# Side-chain replacements in a nanobody against an AlpA family protein

The target is a bacterial AlpA family phage regulatory protein.

Target sequence: MIQLLRTKHVTNKLSRSKTSLYRQIQDGLIPPPVKVNGCSYWLDSEIQEIIQTEISGASIEARQKMTTRIIKNRQPSLTQAHNPKN

Starting nanobody, numbered sequentially along the chain: EVQLVESGGGLVQPGGSLRLSCAASGFSITKGAMAWFRQAPGKEREGVSGIRSSDGKTYYADSVKGRFTISSDNAKNTVYLQMNSLRPEDTAVYYCARSSVQTDEVLAELFYYYWGKGTLVTVSS

Modelled complex:
Amino acid sequence: MIQLLRTKHVTNKLSRSKTSLYRQIQDGLIPPPVKVNGCSYWLDSEIQEIIQTEISGASIEARQKMTTRIIKNRQPSLTQAHNPKN
Amino acid sequence: EVQLVESGGGLVQPGGSLRLSCAASGFSITKGAMAWFRQAPGKEREGVSGIRSSDGKTYYADSVKGRFTISSDNAKNTVYLQMNSLRPEDTAVYYCARSSVQTDEVLAELFYYYWGKGTLVTVSS
């Protein structure tokens, strides 16, 4: 089941303030939200993965690599293949 | 609060030069990646040049290689795009963008969450 989370739900699940959440986004530790009509969303599965990685005691570098992978996974192969560049 | 402010756009003749600046605040440009994108009227936005903070590696679209140079001044938290030998097809709104993650795909728009408002560059005789 795919579930979209708004900022309040994410701050509650992560036990972090909005300020701390966005600081960690700036540091590459948490992926930025997807914007839909000006509203910020995360997938629940992404937040669960972040929680598991943090609980495991992962290094800053490992968390940053996870974040890069999460962002990359948001892009379906068909979207990537539709590139008008020559 | 993350902000990116572009400047240096304007009207220039073919063969001329412009230097764009992107003043960043609310984060350090020494983390993640910074890039310039451009969008010409009726076209999709495309990556122009980028710099990856971890190793300082620079990236260029084939259409601008040898003519454009990206650089940074970390003390001023500012990124520059030196544009030489400008052509009419370089006419576009140029956007500064920031990614909080390191990636080999520095010119992929997908990785950029923070954007400036853009600065217009017009190359016309």
């Amino acid at each position: 089941m795919i579930q979209l989370l708004r900022t309040k739900h994410v701050t509650n699940k992560l036990s972090r303030s909005k300020t701390s959440l966005y600081r960690q986004i700036q540091d590459g530790l948490i992926p930025p939200p997807v914007k839909v009509n000006g509203c910020s969303y995360w997938l629940d599965s992404e937040i669960q993965e972040i929680i598991q990685t943090e609980i495991s005691g992962a290094s800053i570098e490992a968390r940053q690599k996870m974040t890069t992978r999460i962002i990359k996974n948001r892009q379906p192969s068909l979207t990537q293949a539709h590139n008008p560049k020559n | 609060e993350v902000q990116l402010v572009e400047s240096g756009g304007g009207l220039v003749q073919p063969g001329g030069s412009l230097r764009l600046s992107c003043a960043a605040s609310g984060f350090s440009i020494t983390k993640g990646a910074m890039a310039w994108f451009r969008q010409a009227p009726g076209k999709e936005r495309e990556g122009v040049s980028g710099i990856r903070s971890s190793d300082g590696k620079t990236y260029y679209a084939d259409s601008v290689k040898g003519r454009f140079t990206i650089s940074s001044d970390n003390a001023k938290n500012t990124v520059y795009l030196q544009m030489n030998s400008l052509r009419p097809e370089d006419t576009a709104v140029y956007y500064c963008a920031r990614s909080s993650v390191q990636t080999d795909e520095v010119l992929a728009e997908l990785f950029y969450y923070y954007w400036g408002k853009g600065t217009l560059v017009t190359v016309s005789s």

All structures and outcomes here are computed, so every statement about binding is a prediction rather than a measurement.

## CDR3 against the target's helices

The first step applies V101F/F111M to the starting nanobody, whose V101 rests on target T67 and I71 and whose F111 lies against target I71 and K72. The pair is expected to hurt badly, and the starting sequence remains the working design. No reliable binding arrangement emerges. A ring may be too bulky at 101, or methionine may cover the helix less well than phenylalanine, but the two effects cannot be separated.

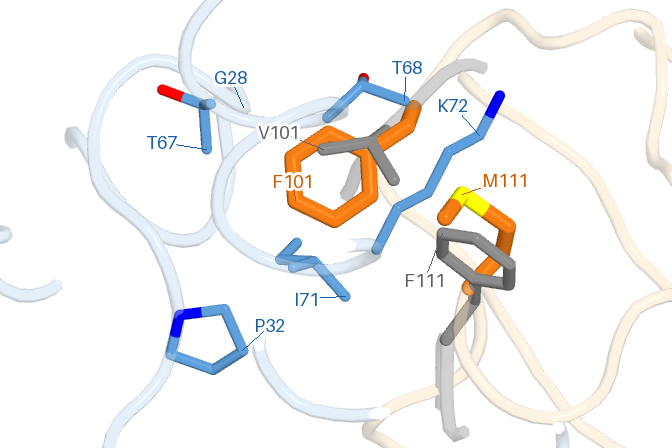
V101F/F111M near target T67, T68, I71 and K72, with old side chains in gray, new ones in orange and target residues in blue. In every panel, a dashed line is a polar contact in that particular model; the text goes by what most predictions agree on, which may be fewer bonds.

Step 2, R98N, shortens a CDR3 arginine that hydrogen-bonds to the backbone of target Q26. This is expected to hurt, and the arginine stays. The model cannot place the variant with confidence. Asparagine can also donate hydrogen bonds, but probably lacks the reach needed here.

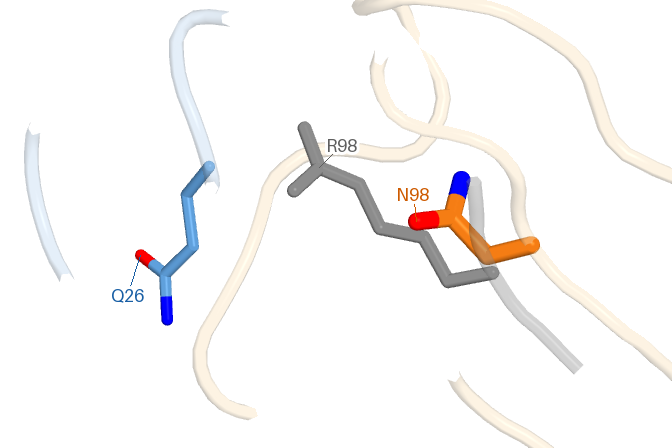
R98N beside target Q26.

In step 3, S100R replaces a CDR3 serine that hydrogen-bonds to the backbone of target I25 and touches target Q26. The replacement is expected to hurt greatly and is discarded. The binder's position becomes uncertain, perhaps because a site where a small hydroxyl approaches the target's main chain has no room for arginine.

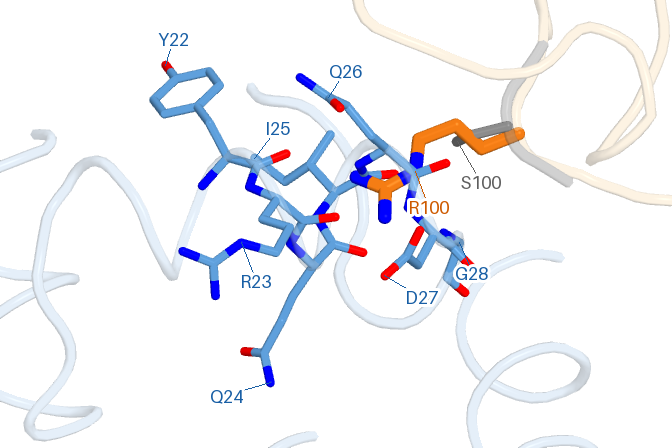
S100R, overlaid on the earlier design's pose, near target I25, Q26 and D27.

Step 4 combines R98G/L107E/F111Y in CDR3. R98 bonds to the backbone of target Q26, L107 has no consistent partner, and F111 covers target I71 and K72. Together they are expected to hurt severely, so none is kept. No dependable complex is predicted. Losing the arginine is a plausible cause, though the new charge and added hydroxyl may contribute.

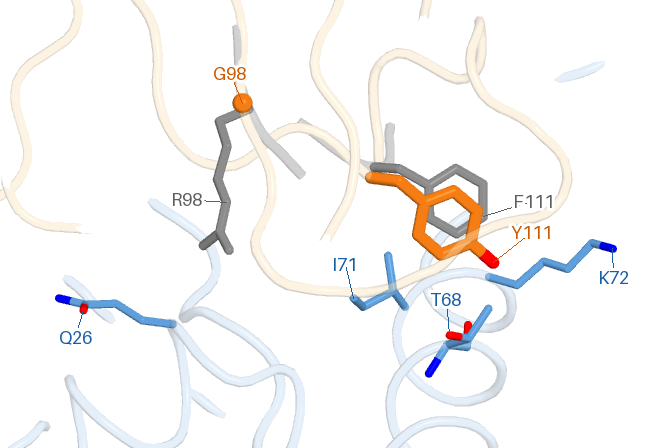
R98G and F111Y, overlaid on the earlier design's pose, with target Q26, I71 and K72.

With R98F, step 5 puts an aromatic ring in place of the arginine bonded to the backbone of target Q26. It is expected to hurt considerably, and the working design stands. Again the placement is unreliable. Since both a small amide and a large ring fare worse, the position seems to need something particular to arginine, such as its length combined with a charged tip.

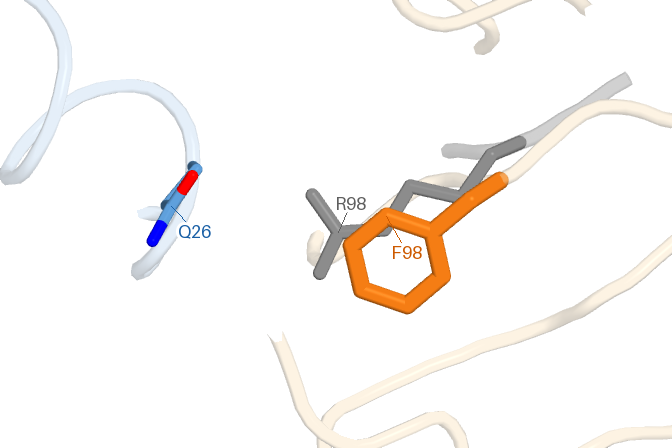
R98F next to target Q26.

## CDR1 and the flanks of CDR3

Step 6 makes G26Y in CDR1, where the binder's glycine only grazes target Q26. This replacement is expected to help, and it enters the working design. Binder Y26 now hydrogen-bonds to target Q26 through its own backbone. Binder S100 trades its packing on that glutamine for a bond to its main chain, while binder Y113 loses touch with target K35. Because the new bond at 26 does not use the ring, the benefit may come from restraining the loop, as glycine is unusually flexible.

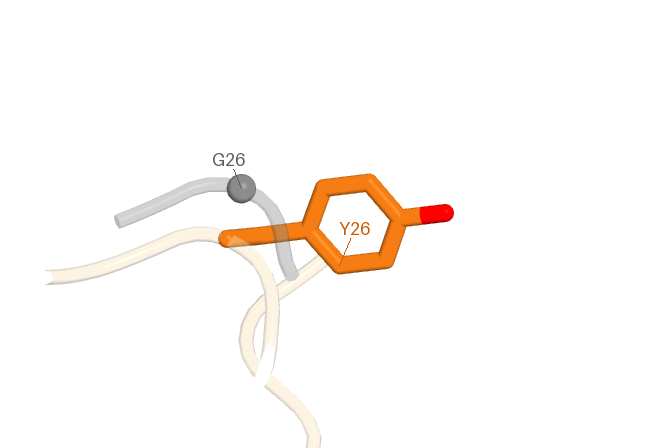
G26Y, with no target residue close enough to be drawn.

Step 7 introduces R98I/L110R/Y114R. In the working design, R98 bonds to the backbone of target Q26, L110 sits on target I71 and K72, and Y114 brushes target I25 and Q26. The combination is expected to hurt substantially and is set aside. The binder shifts, and R110 bonds to the backbone of target I71 while lying against I71, R74 and Q75. However, I98 and R114 find no steady partners, and the binder loses contacts with target Q26, P33 and T67. The local gain apparently cannot offset the wider disturbance.

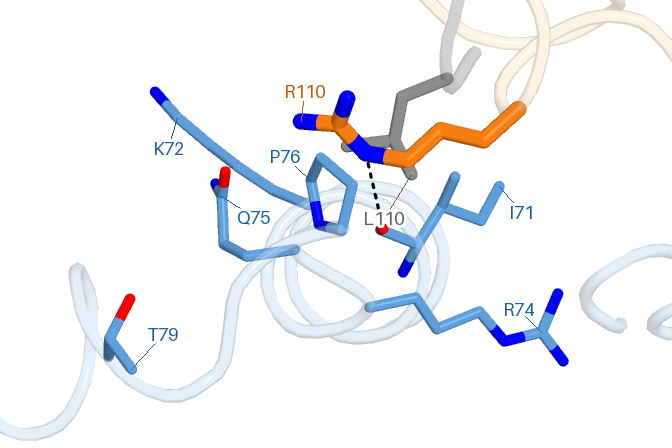
L110R among target I71, K72, R74 and Q75.

F111G/Y113S, in step 8, removes two binder rings, one lying on target I71 and K72 and the other on target P32 and P33. The change is expected to hurt heavily, and both rings are retained. The complex cannot be modelled with confidence. Glycine and serine probably offer too little nonpolar surface to cover the isoleucine and prolines.

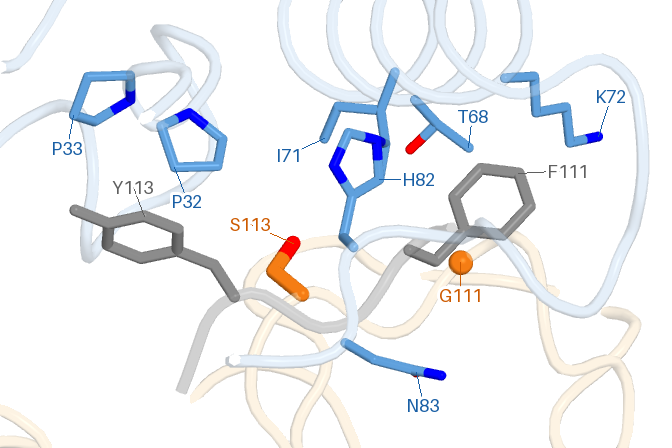
F111G/Y113S with target P32, P33, I71 and K72.

Step 9 tests F27Q/S100F/Y113V. Binder F27 in CDR1 scarcely meets target Q26, S100 bonds to the backbone of target I25 and Q26, and Y113 covers the target's two prolines. These replacements are expected to hurt badly and go no further. No clear binding position is found. Phenylalanine cannot make serine's side-chain bonds and valine has no flat face for the prolines, although neither can be blamed individually.

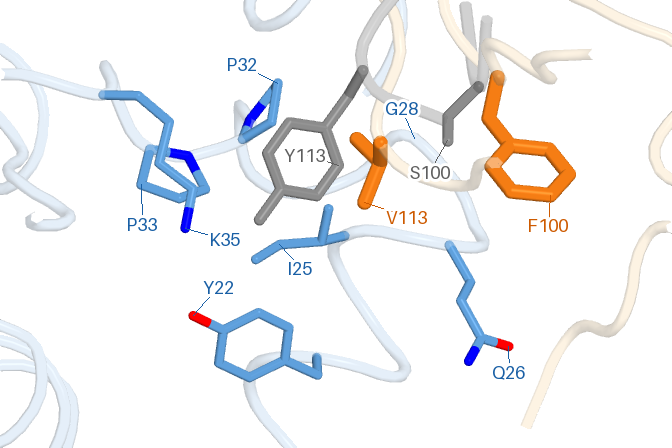
S100F and Y113V near target I25, Q26, P32 and P33.

In step 10, E109W/L110E/Y114Q alters the leucine on target I71 and K72 along with two marginal contacts, binder E109 near target K85 and binder Y114 near target I25 and Q26. The set is expected to hurt greatly, leaving the working design as it is. The predicted placement is doubtful. A carboxylate beside the nonpolar target I71 is one possible liability among the three.

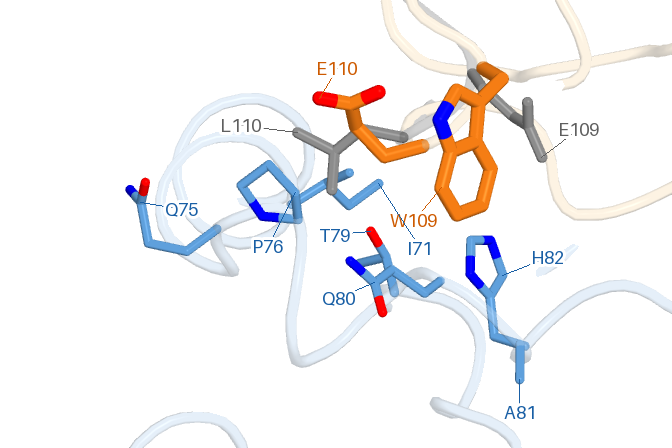
E109W and L110E, overlaid on the earlier design's pose, near target I71, Q75 and P76.

## The contacts with target Q26, P32 and P33

Step 11, R98Q/Y113L, exchanges the arginine bonded to the backbone of target Q26 and the tyrosine lying on target P32 and P33. The pair is expected to hurt severely and is dropped. It yields no trustworthy arrangement. Glutamine stays polar and leucine can pack, but broad chemical resemblance seems insufficient at one or both sites.

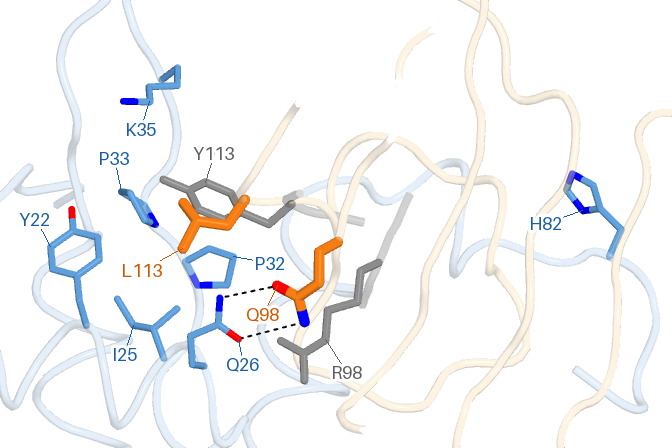
R98Q/Y113L with target Q26, P32 and P33.

Step 12 changes the same two binder residues, on target Q26 and the prolines, together with T103, which lightly touches target T68, giving R98I/T103N/Y113D. This is expected to hurt considerably and is not carried forward. The binder again has no well-defined position. Isoleucine removes a hydrogen-bond donor and aspartate brings charge to a nonpolar patch, either of which could be responsible.

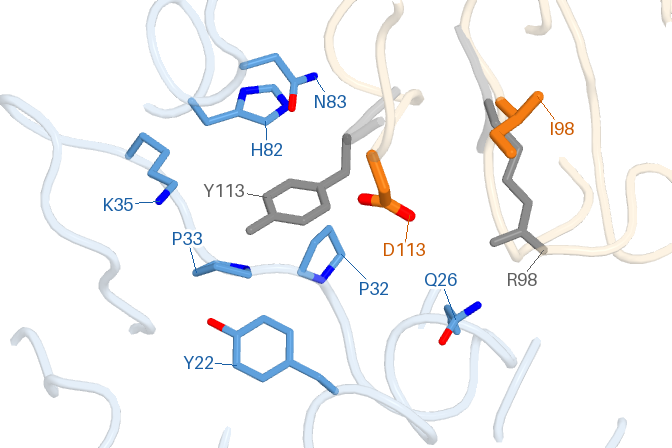
R98I and Y113D, overlaid on the earlier design's pose, near target Q26, P32 and P33.

Y113F, in step 13, removes only the hydroxyl from the binder ring on target P32 and P33. It is expected to hurt greatly, so tyrosine remains. F113 still covers both prolines and also reaches target K35, but binder Y26 and S100 lose their hydrogen bonds to target Q26, with S100 packing against it instead. The hydroxyl may help orient the binder, though its own contacts do not explain so large an effect.

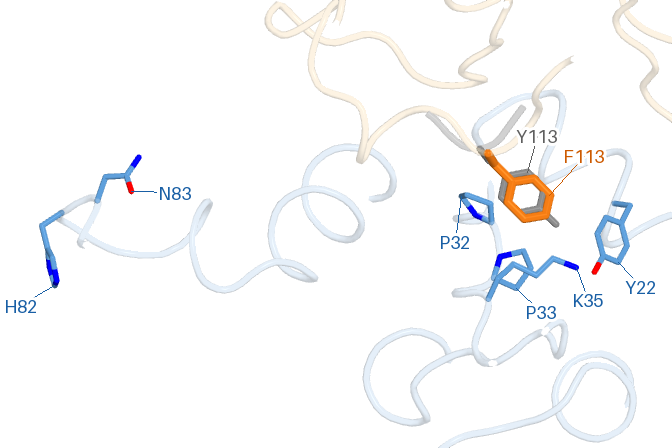
Y113F with target Y22, P32, P33 and K35.

Step 14, S100T, adds a methyl group to the serine bonded to the backbone of target I25 and Q26. It is expected to make little difference, and the working design keeps serine. T100 retains the bond to I25 and packs against it. Binder K31 gains a salt bridge with target D27, R98 gains a bond to target Q26, and Y113 reaches target K35, while binder V2, Y26 and position 100 lose contacts with Q26. Gains and losses seem to balance, suggesting that either small hydroxyl side chain fits.

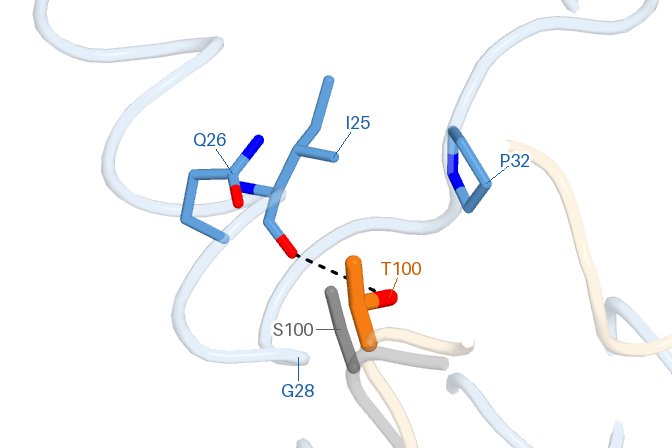
S100T near target I25, Q26 and G28.

## The helical face from T67 to Q75 and its surroundings

Step 15 pairs K31T/F111W. Binder K31 in CDR1 has no lasting target contact, whereas F111 lies on target I71 and K72. The pair is expected to help, and both replacements join the working design. T31 remains without a partner, but W111 extends over target T68 as well as I71 and K72. Binder R98 loses its bond to target Q26, and V101 leaves target I71. Broader coverage of the helix is a reasonable explanation, although an indirect effect of T31 cannot be excluded.

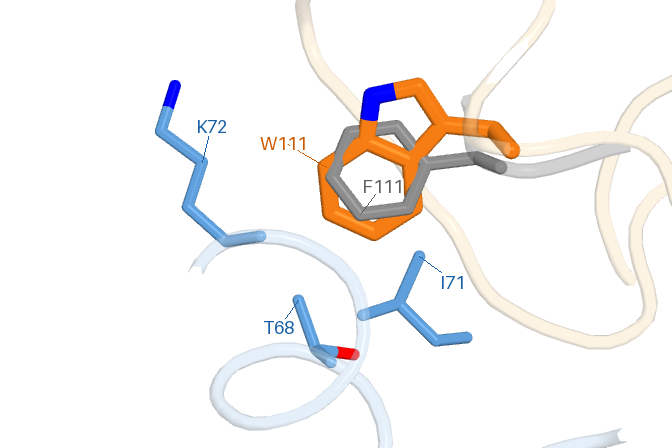
F111W against target T68, I71 and K72.

In step 16, R98Q/Y112F changes an arginine that now only skims target Q26 and a CDR3 tyrosine with no steady target contact. The combination is expected to hurt badly and is rejected. Neither new residue gains a contact, binder Y26 and S100 lose their bonds to target Q26, and V101 moves from target T67 to I71. One or both original residues may support the loop's shape, which would mean that R98 supplies more than a direct bond.

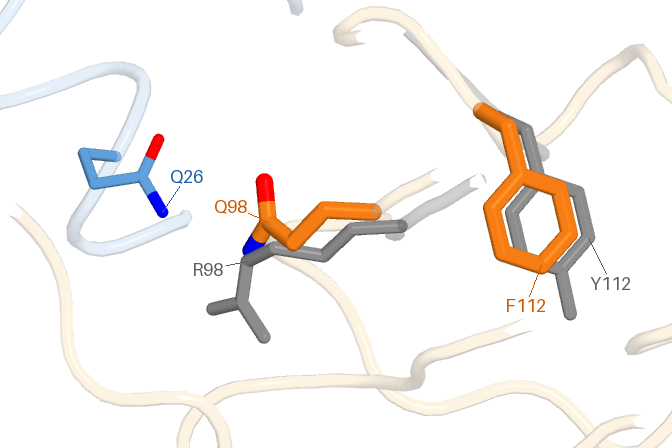
R98Q/Y112F with target Q26.

Step 17 applies V101Y/L110Q/W111V along the target helix, where V101 touches T67, L110 meets I71, R74 and Q75, and W111 spans T68, I71 and K72. The three are expected to hurt severely, and none is adopted. No convincing complex results. Enlarging 101, making 110 polar and shrinking 111 probably spoils the fit, in unknown proportions.

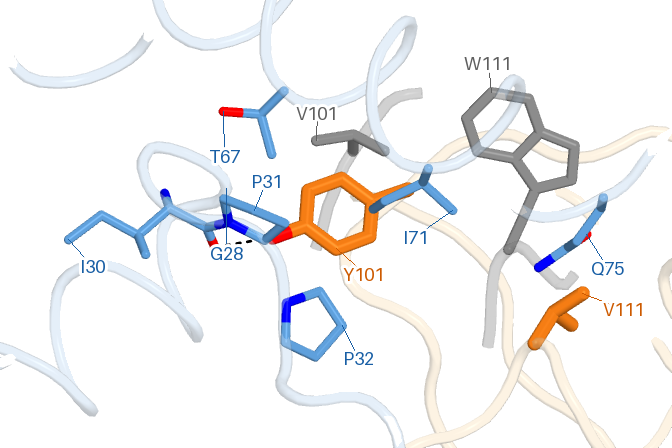
V101Y and W111V near target G28, T67 and I71.

Step 18 makes Y26H/L110A/W111F. Binder Y26 bonds through its backbone to target Q26, L110 rests on target I71, R74 and Q75, and W111 covers target T68, I71 and K72. This set is expected to help and becomes the working design. H26 preserves the backbone bond, A110 touches only target Q75, and F111 keeps all of the tryptophan's partners. Binder V101 now packs on target T68, the backbone of Q102 bonds to that threonine, and E105 lies against target K72. Smaller side chains may let CDR3 settle closer to the helix, but no single replacement can take the credit.

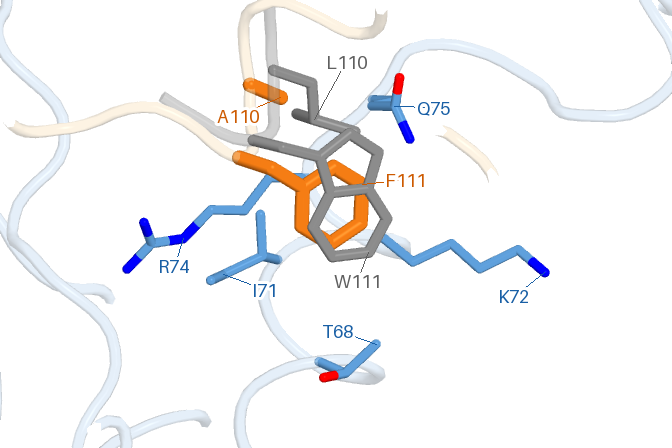
L110A and W111F with target T68, I71, K72 and Q75.

Step 19, R98Y/A110D, replaces the arginine at the edge of target Q26 and the alanine on target Q75. It is expected to hurt greatly, and the working design is unchanged. The variant cannot be positioned reliably. Losing the arginine may again unsettle the loop, and aspartate may be costly to bury against the helix.

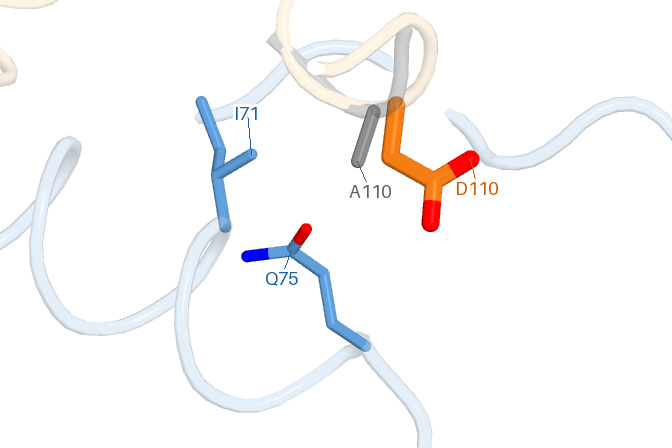
A110D, overlaid on the earlier design's pose, near target I71 and Q75.

## What the target asks of a binder

The best design comes from step 18 and differs from the start by G26H/K31T/L110A. Its interface is modelled with confidence, and it is predicted to bind far better than the starting nanobody.

Final sequence: EVQLVESGGGLVQPGGSLRLSCAASHFSITTGAMAWFRQAPGKEREGVSGIRSSDGKTYYADSVKGRFTISSDNAKNTVYLQMNSLRPEDTAVYYCARSSVQTDEVLAEAFYYYWGKGTLVTVSS

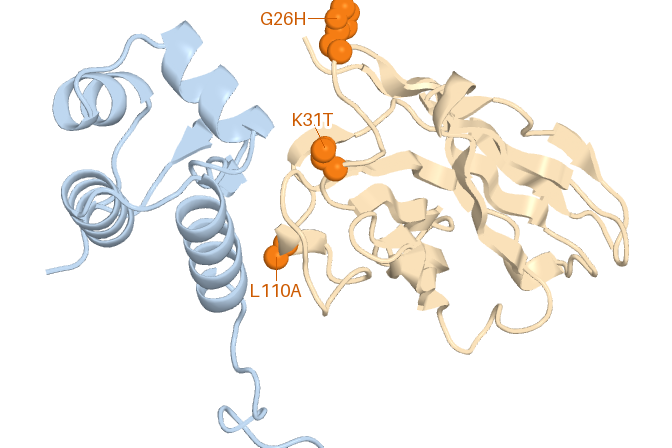
The final complex, with the target in pale blue, the binder in pale orange and side chains that differ from the start as orange spheres.

Around target I25 and Q26, the predictions favor hydrogen bonds involving the main chain. Binder position 100 suits serine or threonine, and position 26 suits tyrosine or histidine, both of which bond through their backbone. Binder V2 packs on target Q26, and Y114 bonds to its backbone. Arginine is favored at 98 even when its direct contact fades, since every variant lacking it fares worse.

On target P32 and P33, the predictions favor tyrosine at binder position 113, where it also reaches target Y22 in the final model. Even phenylalanine is a poor substitute.

Along the target helix, the favored arrangement has valine at 101 against T67 and T68, phenylalanine or tryptophan at 111 over T68, I71 and K72, and alanine or leucine at 110. The backbone of binder Q102 bonds to target T68, while E105 forms a salt bridge with target K72 and a hydrogen bond with target Q75.

The clearest things to avoid are replacing binder R98, putting a large side chain at 100 and removing the hydroxyl at 113. Rings at 101, polar or charged residues at 110 and nonaromatic residues at 111 also look unfavorable in the predictions, though each appears only alongside other replacements.